How does a small protein grip a surface that mixes the exposed edge of a β-strand, hydrophobic helix faces and charged side chains? The strand offers backbone hydrogen bonds, the helices offer packing, and each charge covered must be compensated for the water it loses. This is the problem posed by the sigma-B regulator RsbR from Streptomyces sp. e14.

The target sequence, possibly a single domain, is: MAQGARCAILDVTGVPSADPPAVRQLLRTVAAVRLTGTECVVCGIRPAVAQAVVRLGLDPGTVVTRTSLDDALAYALRRLSSGAGER

The starting design, a 92-residue minibinder, is: SSEHILVILMGPGGRPVMLLPLRRGDREALRRQAEEARRIIRELAREIPDPEEISRELIRRFFPDPEERREAERAARRFFRALRALEEAERQ

Predicted complex (target, then binder):
Amino acid sequence: MAQGARCAILDVTGVPSADPPAVRQLLRTVAAVRLTGTECVVCGIRPAVAQAVVRLGLDPGTVVTRTSLDDALAYALRRLSSGAGER
Amino acid sequence: SSEHILVILMGPGGRPVMLLPLRRGDREALRRQAEEARRIIRELAREIPDPEEISRELIRRFFPDPEERREAERAARRFFRALRALEEAERQ
């Protein structure tokens, strides 16, 4: 269960518009990552996409987000290094 | 320890593509790989509509070593299986 990926970074930079099918797929993707027992960090969310998530009644509350892929990588690498949170 | 990071890119139409099980400690290499993968996804999506097939092609290109490739393929299969299960549950 703890084998394999410890953290997954979902980079949505390639999602420039916030049409409902794309937003639904984004959230389904987060859920799929979590089903594999992996922490999910999302990056590259444009303000329009974030607004669309809220307007569709979707709750991003517990998802770790970072502005850029570089910031998400830094977070993920810190999670692997600290060991304190291995949990 | 063989801990690693998966990077998943959202391709055209918001379709996820499994990228790479990446090793810790290689931040700059990880960024470069993700940037190159993004370019390749754009190329492949013009010809291949299935994101799982795109992911397999990316894995083939990024992991020439058979053991690493098989590991990446297993991670991709687990992710896409989970994704399909969620899609099925949504349909009832």
């Amino acid at each position: 269960m703890a084998q394999g990926a410890r953290c997954a970074i979902l980079d949505v930079t390639g999602v420039p518009s916030a049409d409902p099918p794309a937003v639904r797929q984004l959230l389904r993707t987060v859920a799929a990552v979590r089903l594999t027992g992996t922490e999910c960090v999302v990056c590259g969310i444009r303000p329009a996409v974030a607004q669309a998530v809220v307007r569709l009644g979707l709750d991003p509350g517990t998802v770790v987000t970072r502005t850029s892929l570089d910031d998400a990588l830094a977070y993920a690498l810190r999670r692997l290094s600290s060991g304190a949170g291995e949990r | 320890s063989s801990e690693h990071i998966l990077v998943i890119l959202m391709g055209p139409g918001g379709r996820p593509v499994m990228l790479l099980p990446l090793r810790r400690g290689d931040r700059e290499a990880l960024r470069r790989q993700a940037e190159e993968a993004r370019r390749i996804i754009r190329e492949l999506a013009r010809e291949i509509p299935d994101p799982e097939e795109i992911s397999r092609e990316l894995i083939r290109r990024f992991f020439p070593d058979p053991e690493e490739r098989r590991e990446a393929e297993r991670a991709a299969r687990r992710f896409f299986r989970a994704l399909r299960a969620l899609e099925e549950a949504e349909r009832q």

All structures and binding effects described here are computed, and none has been measured.

In the starting model, the binder's first strand pairs with the target strand running from C7 to D11. Its first helix meets the target around D70, and its third helix lies along target R28 to L35. Each variant is built on the current lead and compared with it.

Variant 1 makes the swaps H4G, L9F and P21L and is superior to the starting design by the score. On the binder's first strand, glycine gives up the packing of H4 against target A5 and its backbone hydrogen bond to target R6, while F9 rests on target D11 as leucine did. Position 21, on the second strand, has no steady target contact either way. Binder R31 gains packing against target L73, but the contacts do not clearly explain the improvement. All three swaps are carried forward.

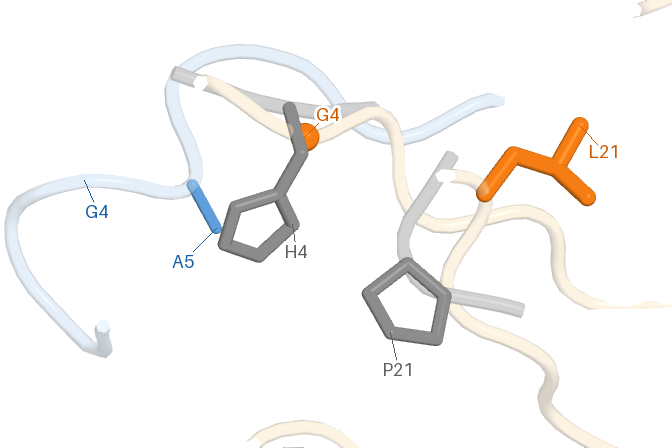
H4G and P21L are shown with target G4 and A5, with old side chains in gray, new ones in orange and target residues in blue. In every panel, a dashed line is a polar contact in that particular model; the description keeps to bonds found in a majority of the models.

Variant 2, with A75M, L83W and E90L, is inferior by the score. All three lie in the third helix. M75 only grazes the target, and W83 adds hydrogen bonds to target R28 and T29. L90 still touches R28 but cannot form the salt bridge that glutamate made, a loss that may outweigh the tryptophan's new contacts.

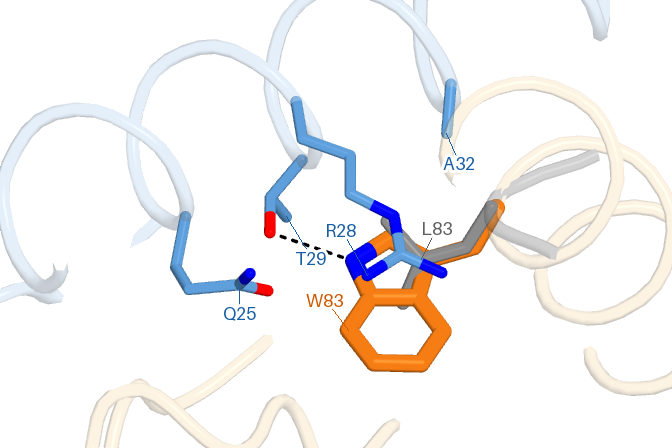
L83W is shown with target Q25, R28, T29 and A32.

Combining A34V, A75L and L83Q makes variant 3 inferior to the current lead. V34, in the first helix, keeps alanine's contact with target L69, and L75 hardly reaches the target. Q83 gains a hydrogen bond to target T29 but loses the packing against A32, suggesting that a polar bond is poor payment for that hydrophobic contact.

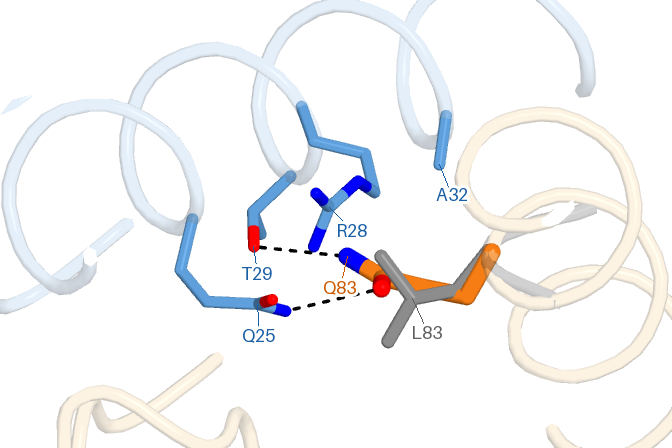
L83Q appears beside target Q25, R28, T29 and A32.

Variant 4 introduces I5V, F9I and E35K, and the score marks it inferior. Binder I5 sits among target I9, A76, L77 and L80, and valine, one carbon smaller, no longer reaches L77. Isoleucine at position 9 only brushes target D11, and K35 loses a marginal contact with target L69. Thinner packing along the first strand is a plausible cause.

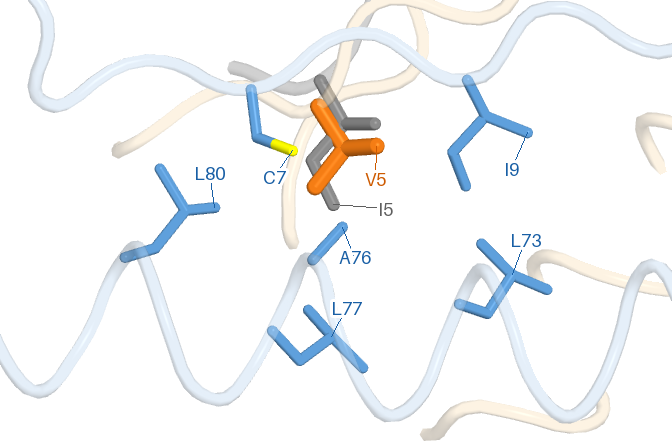
I5V is drawn among target I9, A76, L77 and L80.

With R38I, F79V and L86A, variant 5 is far inferior by the score. Position 38, in the first helix, trades a salt bridge with target D11 for packing against L69. In the third helix, V79 largely withdraws from target T29, A32 and V33, and A86 keeps target R28 but loses A31, A32 and L35. A charge pair and much hydrophobic contact disappear together, so their costs cannot be separated.

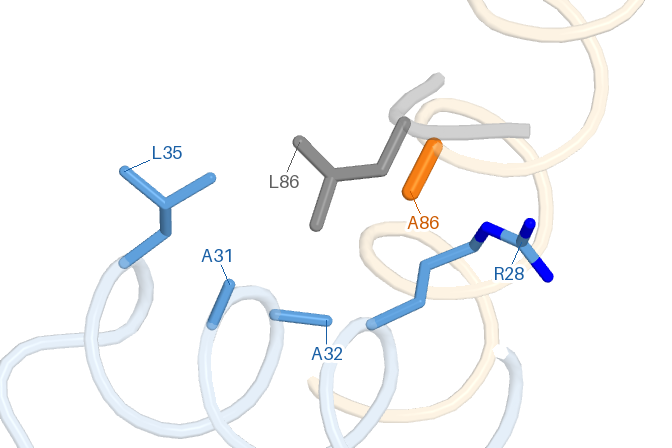
L86A is shown facing target R28, A31, A32 and L35.

Variant 6 carries R78S, F79H and E87Q and is about level with the current lead. H79 leaves the patch that phenylalanine covered and instead packs against and hydrogen bonds to target T36, which may compensate. Position 78 still skims T36, and Q87 stays against target R28. These swaps are not kept.

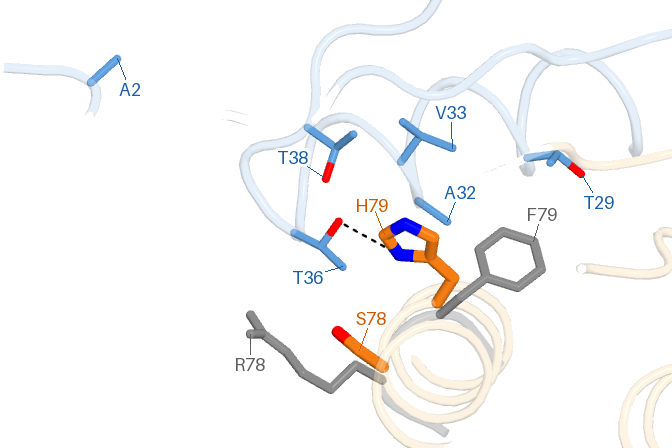
F79H and R78S appear with target T29, A32, V33 and T36.

The swaps I8Y, P12S and R38D leave variant 7 inferior. Y8 preserves the backbone bonds to target I9 and D11 and adds packing against A8 and V33, while position 12 remains peripheral. D38 loses the salt bridge to target D11. Replacing that aspartate's positive partner with a negative charge is the likeliest liability.

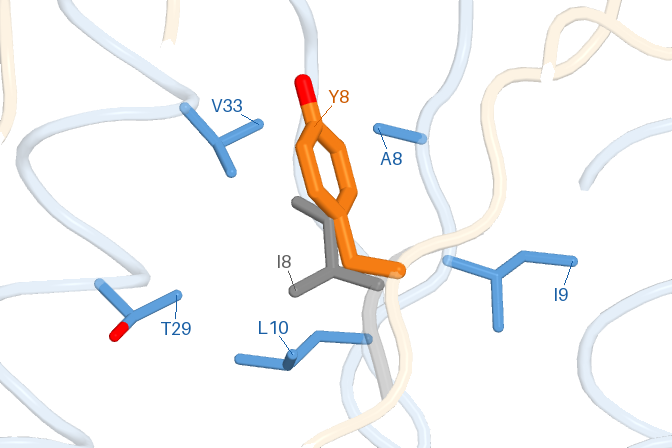
I8Y is shown with target A8, I9, L10, T29 and V33.

Variant 8, bearing R27E, E71I and E90M, is inferior by the score. E27, in the first helix, still touches target A74 and L77 but loses L73 and the salt bridge to D70. M90 reduces the salt bridge with target R28 to simple packing, and I71 scarcely meets the target. As in variant 2, the result is consistent with a cost for breaking charge pairs.

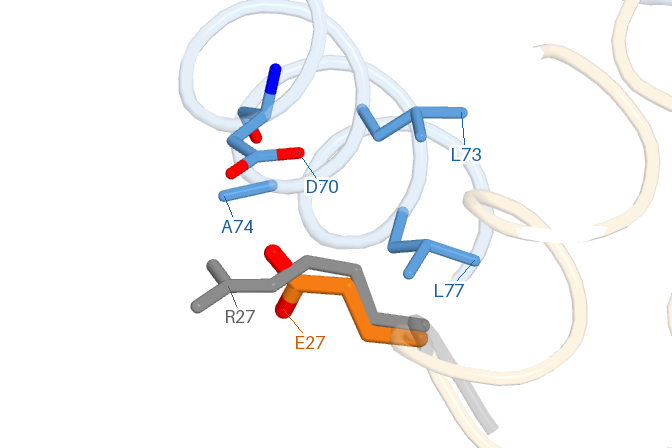
R27E is drawn with target D70, L73, A74 and L77.

In variant 9, R23Y, R31M and L83G give an inferior design. Y23, in a loop, keeps arginine's contact with target L77. M31 retains packing against target D70 and L73 but has no charge for the salt bridge, and G83 has no side chain to lay against target R28 and A32. Either loss could matter, and glycine may also destabilize the helix.

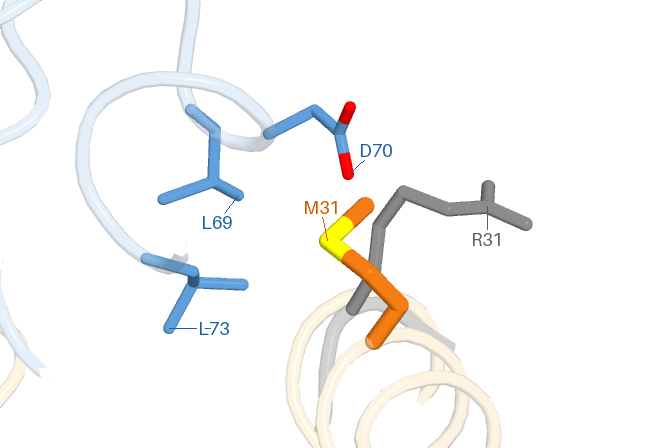
R31M appears beside target L69, D70 and L73.

Variant 10 combines M10L, R78A and F79L and proves inferior by the score. On the first strand, leucine at position 10 keeps the backbone bond to target D11 and the packing against target L10, V12 and L26, exchanging Q25 and T29 for V15. A78 remains marginal. L79 loses target T29, although binder L83 picks it up. These contacts single out no cause.

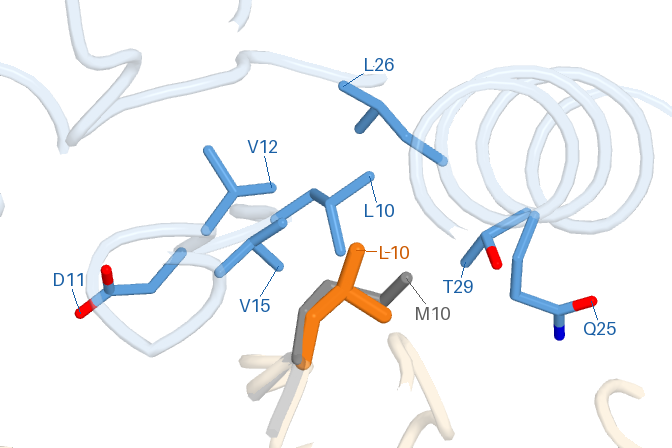
M10L is shown among target L10, V12, V15, Q25, L26 and T29.

Variant 11 combines M10L, L22K and Y at position 83 (L83Y), and it is superior by the score. Binder L10 makes the same contacts as in variant 10, and position 22, on the second strand, has no steady target contact before or after. Y83 keeps leucine's packing against target R28 and A32, adds T29, and hydrogen bonds to Q25 and R28. Tyrosine's ring and hydroxyl suit a patch that is part hydrophobic and part polar, making it a plausible contributor, though its effect is not isolated. This variant becomes the current lead.

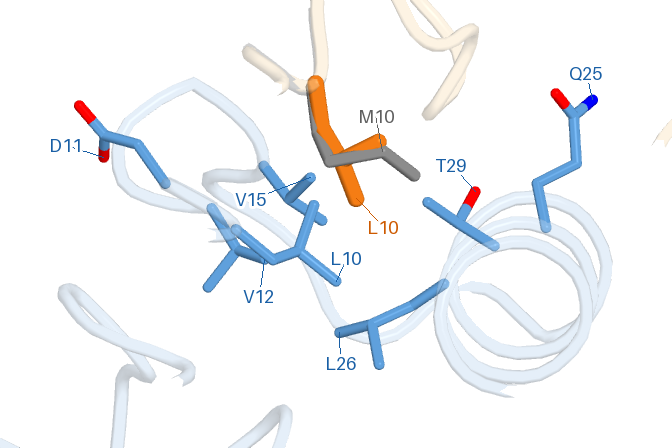
M10L is drawn with target L10, D11, V12, V15 and L26.

With R15E, L19Y and A34I, variant 12 scores about the same as the new lead. On the second strand, position 15 still only grazes target Q25, and position 19 stays clear of the target. I34 packs against target L69 and L73, where alanine merely brushed L69, while binder R27 loses packing against target D70. There is no evident net gain, and the lead stands.

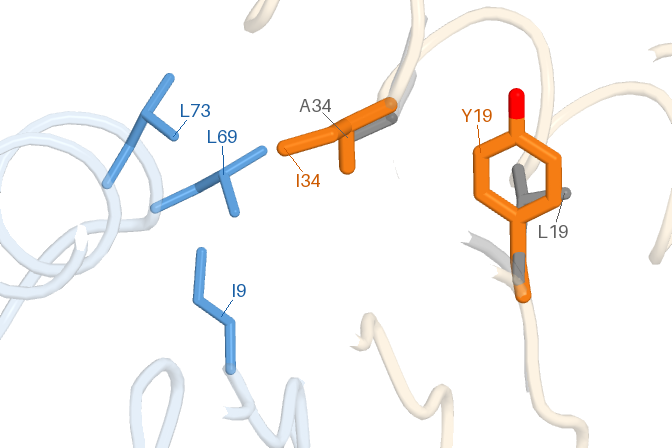
A34I and L19Y appear with target I9, L69 and L73.

Variant 13 makes the swaps R15P, F79L and Y83L and is inferior. P15 remains peripheral, and L79 again loses target T29. L83 packs against the same target residues as tyrosine but lacks the hydrogen bonds to Q25 and R28. This supports a role for those bonds, although F79L, present in two inferior variants, may share responsibility.

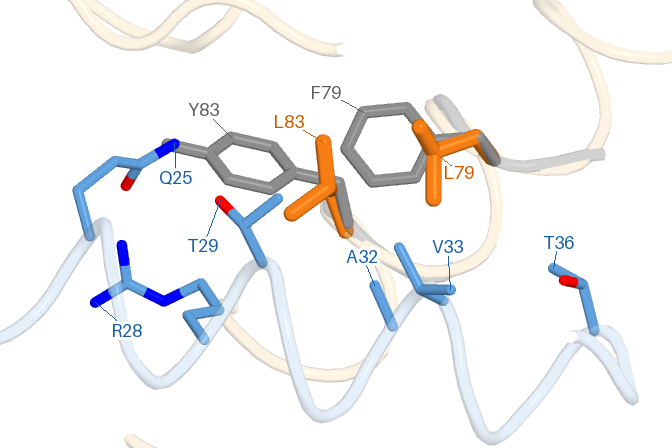
Y83L and F79L are shown with target Q25, R28, T29, A32 and V33.

R15E, A34I and A45R leave the score of variant 14 essentially unchanged. E15 and R45 make no steady target contact, and I34 again reaches target L69 and L73, this time with no loss elsewhere. Extra packing at this spot apparently adds little, and the swaps are not adopted.

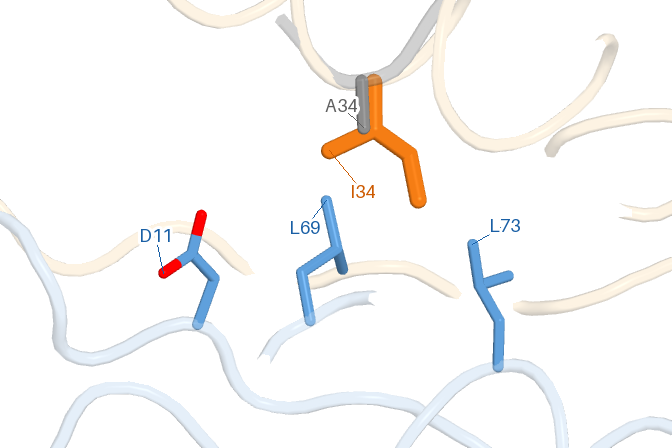
A34I is drawn with target D11, L69 and L73.

Variant 15, with V7I, I8P and L10F, is inferior by the score. I7 loosens valine's contact with target I9. Proline has no amide hydrogen and fits poorly in a β-strand, and P8 loses the backbone bonds to target I9 and D11. F10 also loses its backbone bond to D11, along with packing against target L10 and L26, and binder Y83 releases target Q25. Disrupted strand pairing probably accounts for the decline.

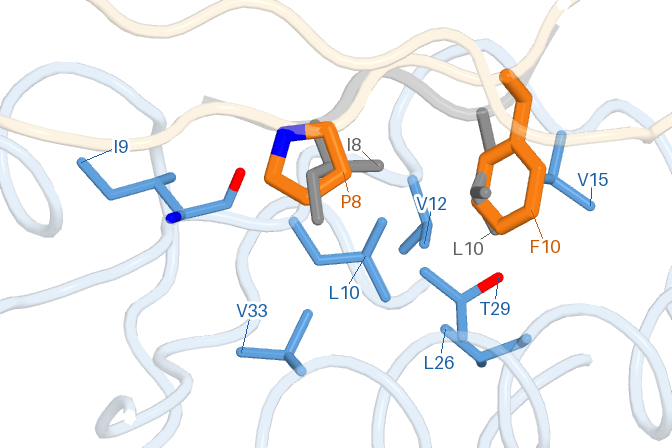
L10F and I8P appear with target I9, L10, V12, V15 and L26.

Variant 16 brings R15E, R23A and I41A and roughly ties with the current lead. A23 gives up most of arginine's packing against target L77 and L80, suggesting that this loop contact is dispensable. Positions 15 and 41 have little or no target contact either way. Binder R78 shifts from target T36 toward the like charge of target R6 without an evident net penalty. The lead is retained.

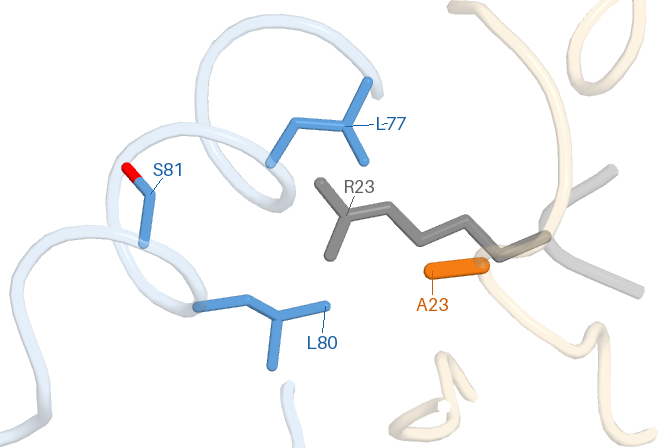
R23A is shown beside target L77, L80 and S81.

The best design overall is variant 11, which carries H4G, L9F, M10L, P21L, L22K and L83Y. It is far superior to the starting design by the score, and its interface is predicted with confidence.

Its sequence is: SSEGILVIFLGPGGRPVMLLLKRRGDREALRRQAEEARRIIRELAREIPDPEEISRELIRRFFPDPEERREAERAARRFFRAYRALEEAERQ

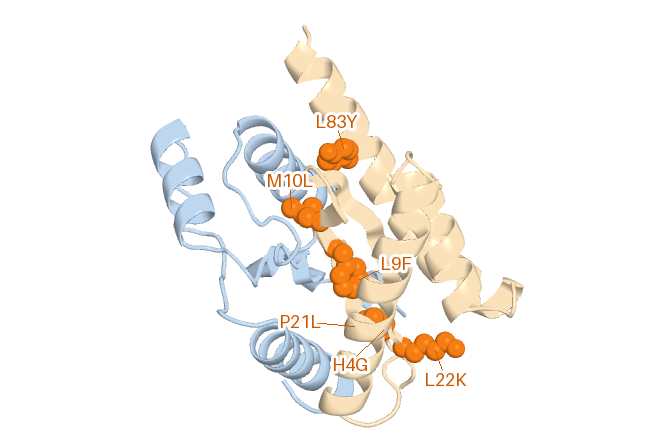
The final complex shows the target in pale blue and the binder in pale orange, with side chains that differ from the start as orange spheres.

Because the swaps come in groups, lessons about single positions remain inferences. The predictions favor a binder strand whose positions 6, 8 and 10 pair with the backbone of target I9 and D11, with isoleucine at 5 and leucine or methionine at 10 reaching neighboring hydrophobic residues. On the third helix they favor phenylalanine at 79, where histidine appears tolerated, leucine at 86, and a tyrosine at 83 that both packs and hydrogen bonds. Around this core they favor complementary charges: binder R27 and R31 near target D70, binder R38 against target D11, and binder E90 against target R28. The changes to avoid are proline within the paired strand, smaller side chains at 5, 79, 83 or 86 that surrender packing without compensation, and swaps that neutralize or reverse those charges.